Engineer: The target is glutaredoxin 2 from Caballeronia: MTEEGAPFVLYGRAWCHLCEDMRAELEPIAKRFGVGIQWIDIDEDPLLDARYNERVPVLMLDGIELCHYRLDRDAVHAALRQRRP

The starting design is a 79-residue minibinder: NEGKSIEELFEELSPAQKRRLYEFVARIIELKNILAALIKAGGSPATIKAIKRAIKLIKFNILELKIYIRLEADENRRQ

Co-folded model of the target and the binder:
């Protein structure tokens, strides 16, 4: 479920176990709510690497950071309830 | 806990976690040696870039060990 311009943006990198875990936990929630997820590898863009660096995985919804390192299910559900398409 | 040095966090590692850390460090050392030899020999820029990337990713794997220790400590306190 990776698509450009999706409301969820998950910043991560290769070989990142925390990233894989967050993505796996997010995917069923995103699917249930019909919201897409864009995966972005920060190592492919020096500006993103400088911004996020060791903080990945970082989850955004509509440009607002919801959590990092581990999925915050309560924050995700609260944001989805308040979301304006 | 957030202000702990790497040396202090190292003492909190289990024997299995210490073995993983040693393996990551050994891999980085090996890759750095290969990188230095390739640079001296005028090796392929693509290969040099790939080795630098692998070193960066393994350094992140070491950081993940530190993060997992902190996350496990937080979970235990909630139980």
């Amino acid at each position: 479920m990776t698509e450009e311009g999706a409301p969820f943006v998950l910043y991560g990198r290769a070989w990142c176990h925390l990233c894989e875990d967050m993505r796996a936990e997010l995917e069923p929630i995103a699917k249930r709510f019909g919201v897409g997820i864009q995966w972005i590898d920060i190592d492919e863009d020096p500006l993103l690497d400088a911004r996020y660096n060791e903080r990945v995985p970082v989850l955004m919804l509509d440009g607002i950071e919801l959590c990092h390192y581990r999925l915050d299910r309560d924050a995700v559900h609260a944001a989805l309830r308040q979301r304006r398409p | 806990n957030e202000g702990k040095s790497i040396e202090e966090l190292f003492e909190e590692l289990s024997p299995a976690q210490k073995r993983r850390l040693y393996e990551f460090v050994a891999r980085i050392i090996e890759l750095k040696n290969i990188l230095a030899a390739l640079i001296k020999a005028g090796g392929s820029p693509a290969t040099i870039k790939a080795i630098k990337r692998a070193i960066k990713l393994i350094k992140f794997n070491i950081l993940e060990l530190k993060i997992y220790i902190r996350l496990e400590a937080d979970e235990n306190r909630r139980q």

How does it sit?

Analyst: It lays its third helix across the target. Binder Arg53 and Lys56 pair with target aspartates, Ala54, Leu57 and Ile58 meet target Trp15, and Phe60 rests against target Cys16 and Val56. Further along, binder Glu64 hydrogen-bonds to the target backbone, and Ile67 and Tyr68 touch target Leu18. All structures and binding effects here are computed estimates, untested by experiment.

Engineer: Is replacing binder glutamate 64 with aspartate likely to gain or lose affinity?

Analyst: Likely to lose a lot. Glu64 hydrogen-bonds to the backbone of target His17 and Leu18, and to the His17 side chain. Aspartate keeps the charge but may fall short of them, and no reliable pose emerges.

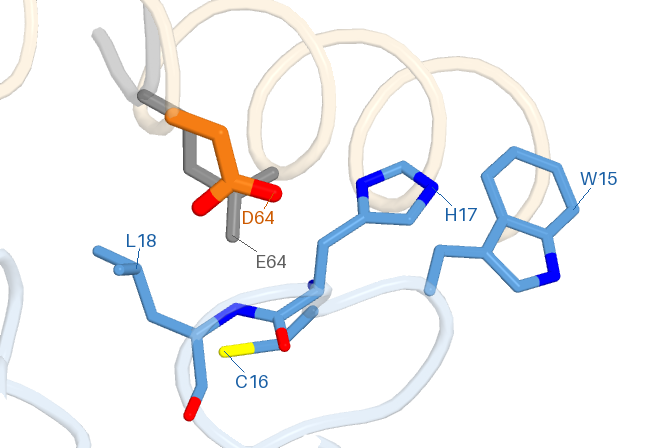
Glutamate 64 to aspartate, overlaid on the earlier pose near target His17 and Leu18, with the old side chain gray, the new orange and target residues blue. Throughout, dashed lines are the polar contacts of just the one model drawn; some don't hold up in repeat predictions, and the text doesn't count them.

Engineer: Does combining leucine 63 to methionine, isoleucine 67 to valine and tyrosine 68 to arginine improve on the working design?

Analyst: No, predicted binding declines sharply. The originals touch target Glu54, Leu18 and Tyr69. The variant's placement is uncertain, and no single replacement can be blamed.

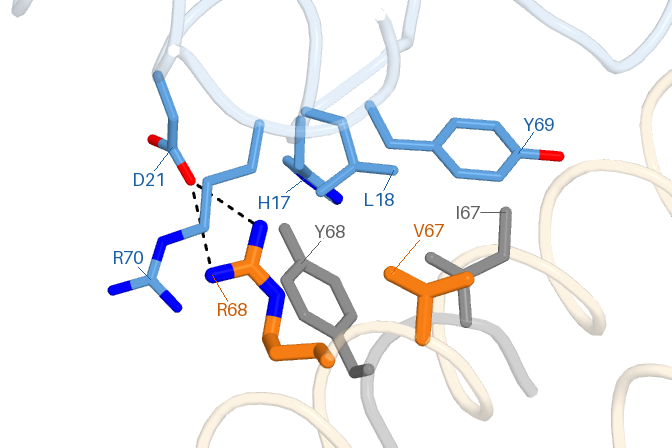
Tyrosine 68 to arginine and isoleucine 67 to valine, near target Leu18 and Tyr69.

Engineer: Would you expect asparagine 61 to arginine to loosen the hold?

Analyst: Yes, it is predicted to loosen. Asn61 hydrogen-bonds to the target's Trp15 backbone. Arginine may be too long for that bond, and the docking becomes doubtful.

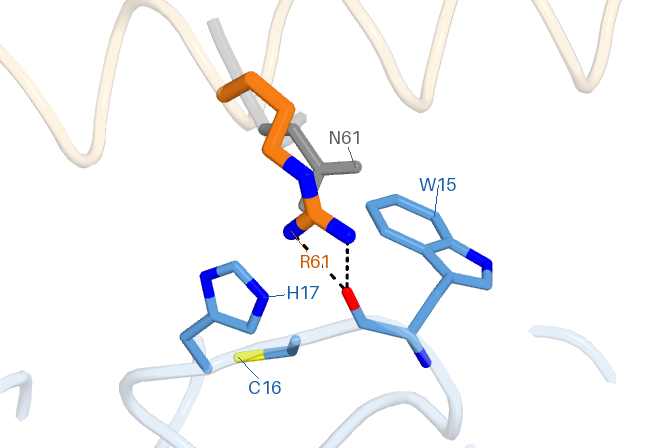
Asparagine 61 to arginine, near target Trp15 and Cys16.

Engineer: Does glutamate 64 to glutamine make the binder less effective?

Analyst: Yes, less effective in the model, with no dependable pose. Glutamine keeps the length but loses the charge. Alongside the aspartate result, this suggests the target's backbone NH groups favor both reach and a carboxylate.

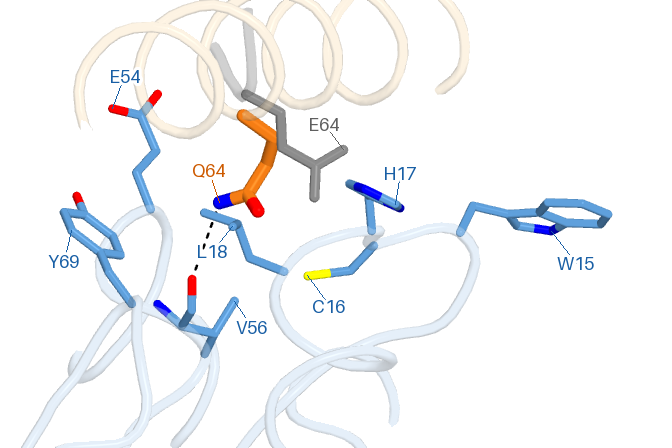
Glutamate 64 to glutamine, near target Cys16, His17 and Leu18.

Engineer: Would arginine 53 to tyrosine, lysine 56 to glutamate and isoleucine 67 to leucine together bind less well?

Analyst: Yes, far less well by prediction, and the binder finds no clear seat. Arg53 pairs with target Asp41 and Asp43, and Lys56 with Asp43 and Asp49. Removing both positive charges and adding an acid could hurt, though position 67 changes too.

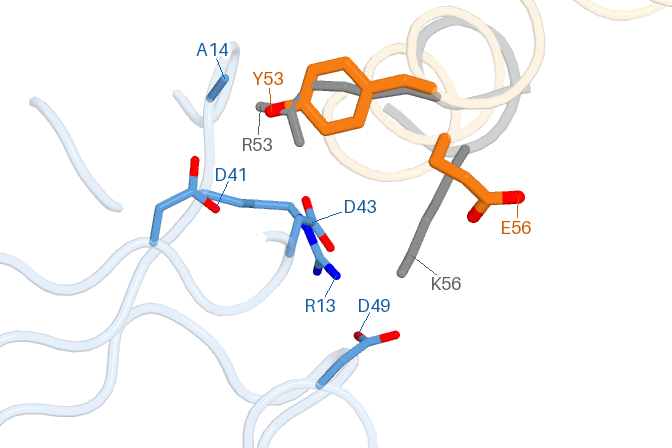
Lysine 56 to glutamate and arginine 53 to tyrosine, overlaid on the earlier pose near target Asp41, Asp43 and Asp49.

Engineer: Does isoleucine 67 to leucine alone reduce binding?

Analyst: Yes, the computed drop is large. Ile67 sits against target Leu18 and Tyr69. Leucine is equally hydrophobic yet yields no trustworthy pose, so shape may matter. The previous step therefore says little about the charges.

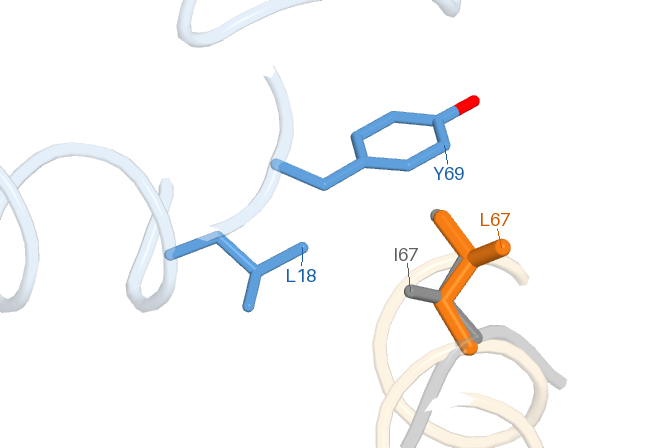
Isoleucine 67 to leucine, near target Leu18 and Tyr69.

Engineer: Do isoleucine 67 to methionine, tyrosine 68 to histidine and leucine 71 to glutamate gain or lose affinity?

Analyst: They likely lose a great deal. The originals cover target Leu18, Tyr69 and Arg70. Glutamate could in principle pair with that arginine, but the patch becomes more polar and the pose is unresolved.

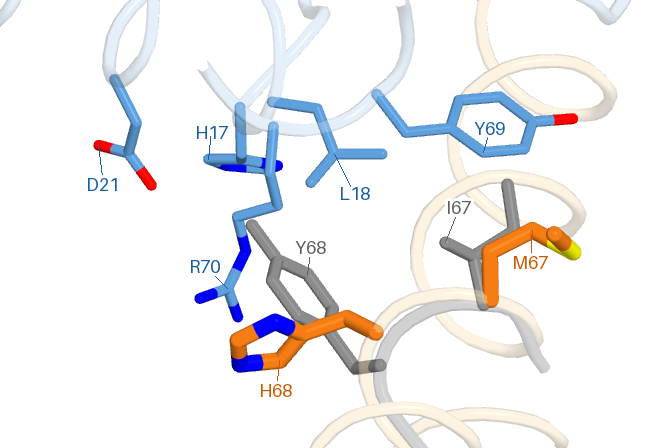
Tyrosine 68 to histidine and isoleucine 67 to methionine, overlaid on the earlier pose near target Leu18 and Tyr69.

Engineer: Is binding improved by proline 45 to lysine, arginine 53 to lysine and isoleucine 67 to threonine?

Analyst: No, it is expected to fall steeply. Pro45 has no steady target contact, lysine keeps the charge that pairs with target Asp41 and Asp43, and threonine offers target Leu18 less nonpolar surface. With the placement unclear, their effects can't be separated.

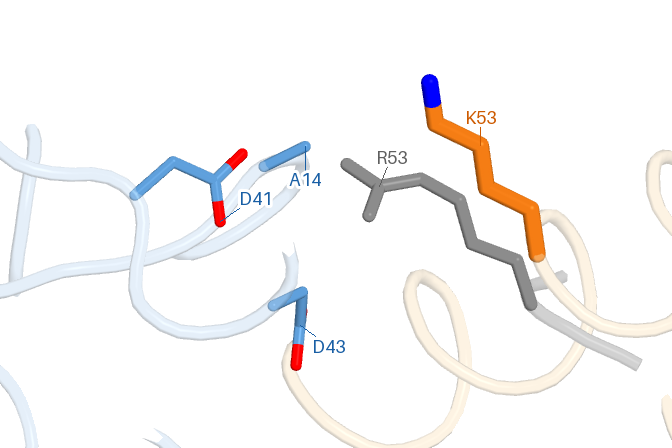
Arginine 53 to lysine, overlaid on the earlier pose near target Asp41 and Asp43.

Engineer: Would glutamate 64 to glutamine, tyrosine 68 to tryptophan and leucine 71 to methionine loosen the hold?

Analyst: Yes, greatly, as modeled, leaving no credible pose. Glutamine already hurts alone, and changing the residues against target Leu18 and Arg70 brings no rescue.

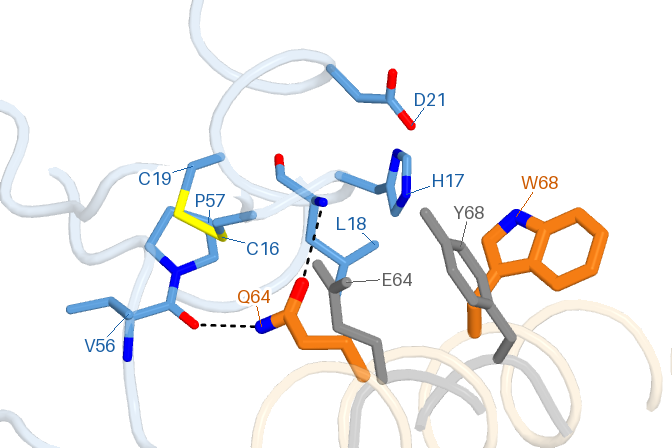
Glutamate 64 to glutamine and tyrosine 68 to tryptophan, near target His17 and Leu18.

Engineer: Does leucine 63 to phenylalanine render the binder less effective?

Analyst: No, it is predicted to be more effective. Leu63 touches only target Glu54, while phenylalanine also reaches target Tyr69. That added aromatic contact plausibly outweighs binder Phe60 losing touch with Glu54. Phe63 joins the working design.

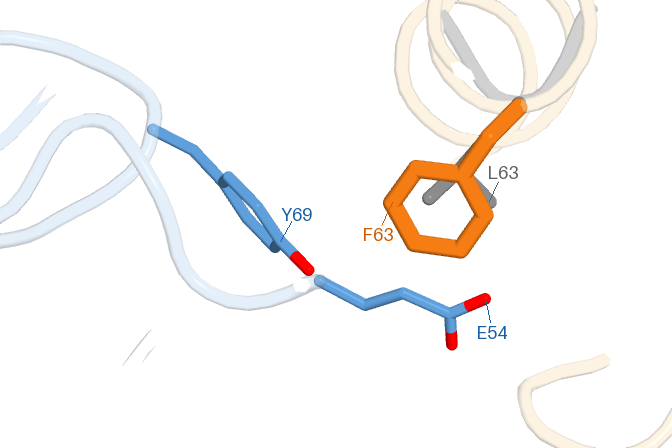
Leucine 63 to phenylalanine, near target Glu54 and Tyr69.

Engineer: Would arginine 19 to glutamate, proline 45 to lysine and glutamate 64 to aspartate bind less well than that design?

Analyst: Yes, much less well in the prediction, with no settled pose. Arg19 and Pro45 have no lasting target contacts, so suspicion falls on shortening the hydrogen-bonding Glu64.

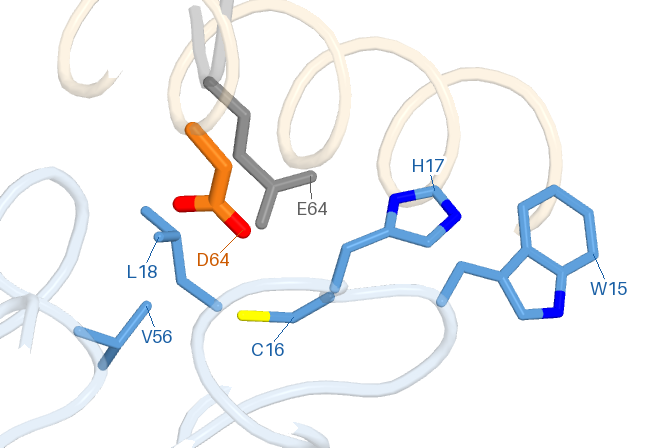
Glutamate 64 to aspartate, overlaid on the earlier pose near target His17 and Leu18.

Engineer: With Phe63 present, does glutamate 64 to aspartate alone reduce binding?

Analyst: Yes, modeled binding drops heavily and the docking is again uncertain. The added ring apparently cannot compensate for disturbing the bonds to target His17 and Leu18.

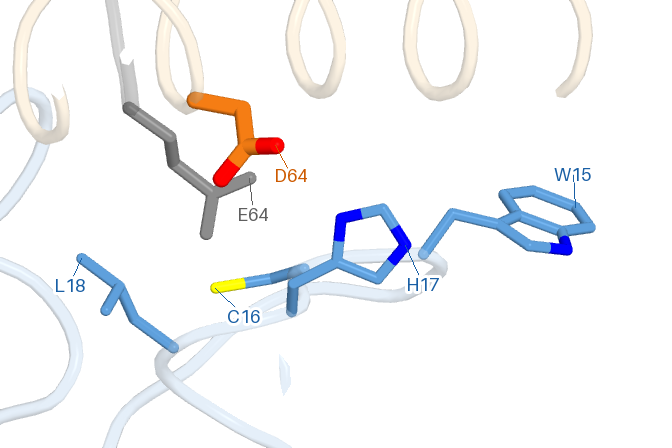
Glutamate 64 to aspartate, near target Cys16, His17 and Leu18.

Engineer: Is isoleucine 67 to threonine alone likely to gain or lose affinity?

Analyst: Likely to lose substantially, without a convincing pose. Threonine keeps the branching but is smaller and polar, which may weaken the packing on target Leu18 and Tyr69 in this design.

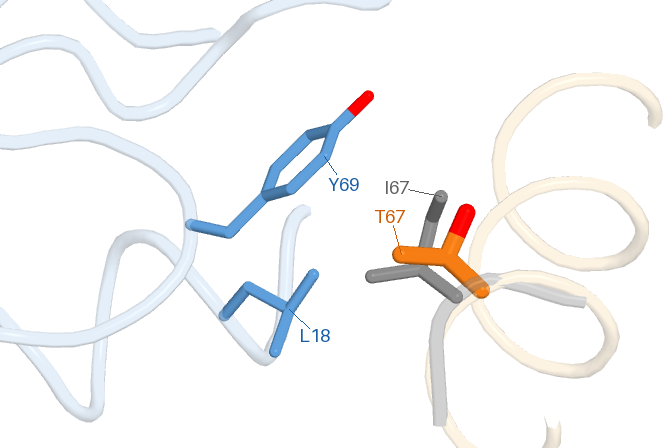
Isoleucine 67 to threonine, near target Leu18 and Tyr69.

Engineer: Does leucine 57 to valine improve on the working design?

Analyst: No, predicted binding declines markedly. Leucine spans target Arg13, Ala14 and Trp15, whereas valine keeps only Trp15. Binder Ala54 and Ile58 also lose that tryptophan, suggesting the shorter side chain unsettles the whole patch.

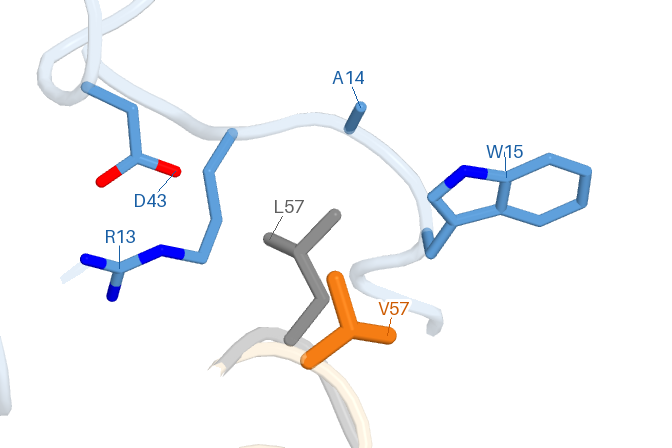
Leucine 57 to valine, near target Arg13, Ala14 and Trp15.

Engineer: Would alanine 54 to tryptophan, glutamate 64 to histidine and isoleucine 67 to phenylalanine loosen the hold?

Analyst: Yes, the expected loss is severe, and the binder can't be placed reliably. The rings may crowd target Trp15, Leu18 and Tyr69, and the Glu64 carboxylate is gone. Any of these could contribute.

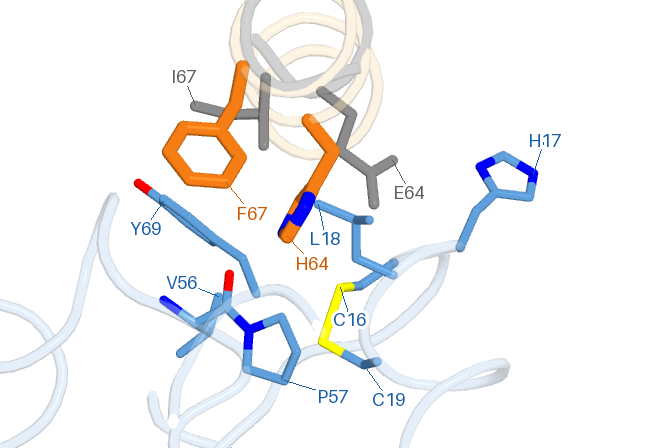
Glutamate 64 to histidine and isoleucine 67 to phenylalanine, overlaid on the earlier pose near target His17, Leu18 and Tyr69.

Engineer: Does glutamate 30 to lysine make the binder less effective?

Analyst: No, it is predicted to be about equally effective. Neither residue makes steady target contact from this spot on the second helix. The working design keeps Glu30.

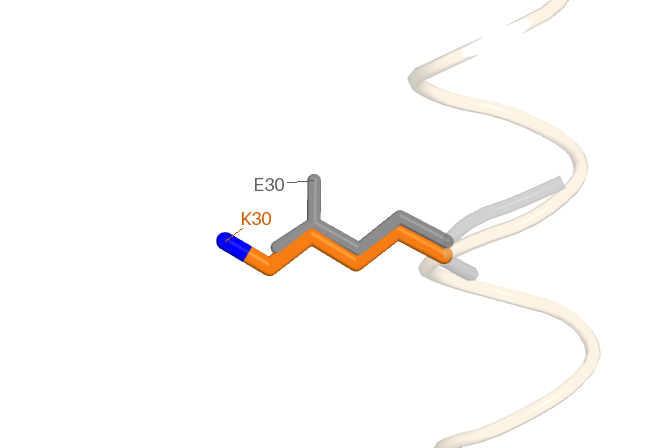
Glutamate 30 to lysine, with no target residue close enough to draw.

Engineer: Would lysine 40 to alanine, phenylalanine 63 to leucine and isoleucine 67 to threonine bind less well?

Analyst: Yes, far less well as computed, with an ambiguous pose. Lys40 makes no regular target contact, but the other replacements both shrink side chains touching target Tyr69, and each is unfavorable alone.

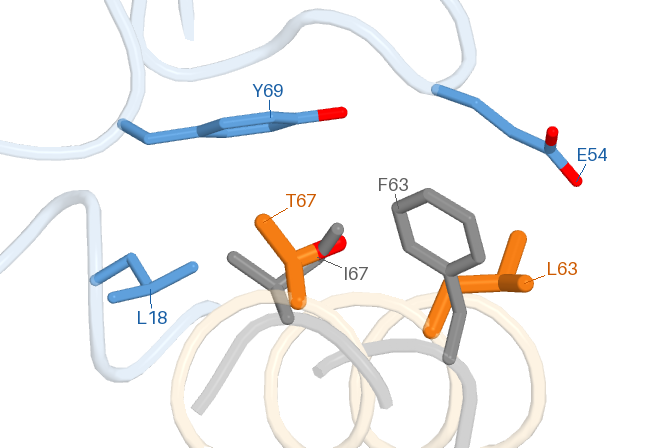
Phenylalanine 63 to leucine and isoleucine 67 to threonine, overlaid on the earlier pose near target Leu18, Glu54 and Tyr69.

Engineer: Do glutamate 30 to lysine, lysine 32 to isoleucine and isoleucine 67 to threonine reduce binding?

Analyst: No, they increase predicted binding greatly, and all three enter the working design. The second helix now engages: binder Lys30 and Arg27 lie against target Trp15, Phe24 meets target His17, and Arg20 pairs with target Asp21. Thr67 keeps target Tyr69 but gives up Leu18. Binder Arg53, Ala54 and Leu57 lose target Asp41, Trp15 and Ala14, respectively.

Engineer: Which replacement is responsible?

Analyst: None can be singled out. Alone, Lys30 is neutral and Thr67 harmful. Ile32 is never tried alone, and like the lysine it replaces, it has no steady target contact. Together they may favor a shifted pose that uses both helices.

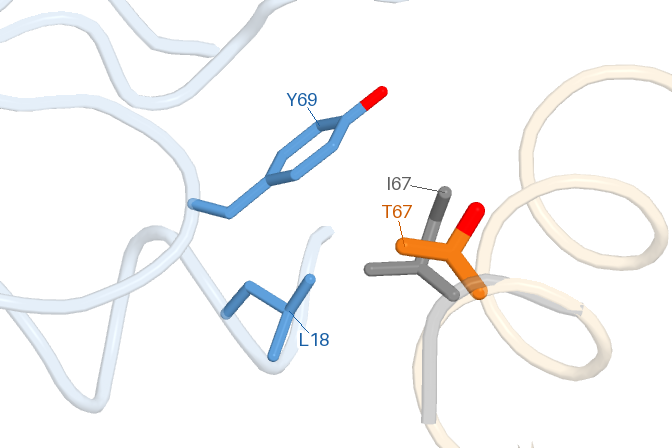
Isoleucine 67 to threonine, near target Leu18 and Tyr69.

Engineer: Is arginine 27 to isoleucine likely to gain or lose affinity?

Analyst: Likely to lose considerably. Arg27 lies along target Trp15 and His17 and forms a salt bridge with target Glu20, while isoleucine holds none of these. Binder Arg20, Phe24 and Lys30 lose their contacts too, suggesting Arg27 anchors the second helix. Binder Glu64 gains a hydrogen bond to target His17, and Glu75 a salt bridge to target Arg70, apparently too little to compensate.

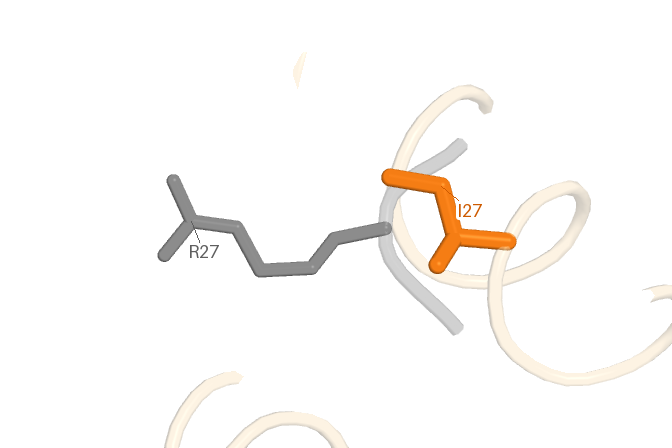
Arginine 27 to isoleucine, with the old binder overlaid on the new pose and no target residue close enough to draw.

Engineer: Which design is best overall?

Analyst: The one carrying Lys30, Ile32, Phe63 and Thr67, confidently modeled and predicted to bind far better than the start: NEGKSIEELFEELSPAQKRRLYEFVARIIKLINILAALIKAGGSPATIKAIKRAIKLIKFNIFELKTYIRLEADENRRQ

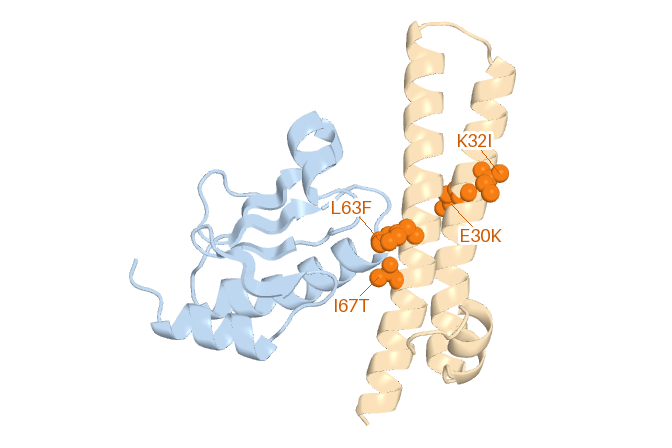
The final complex, with the target pale blue, the binder pale orange and side chains that differ from the start as orange spheres.

Engineer: What does this target want from a binder?

Analyst: The predictions favor two helices around target Trp15, with leucine at binder position 57 and arginine at 27, supported by Lys30, Leu31 and Ile34. They favor glutamate at 64 and asparagine at 61 for hydrogen bonds to the target backbone, and phenylalanine at 63 against target Tyr69. Binder Phe24 and Phe60 add packing, and Arg20, Arg53, Lys56 and Glu72 add salt bridges, though none is tested alone.

The predictions argue against shortening or neutralizing Glu64, trimming Leu57, arginine at 61, and isoleucine at 27. Position 67 depends on context: isoleucine is favored while only the third helix binds, and threonine only in company with Lys30 and Ile32.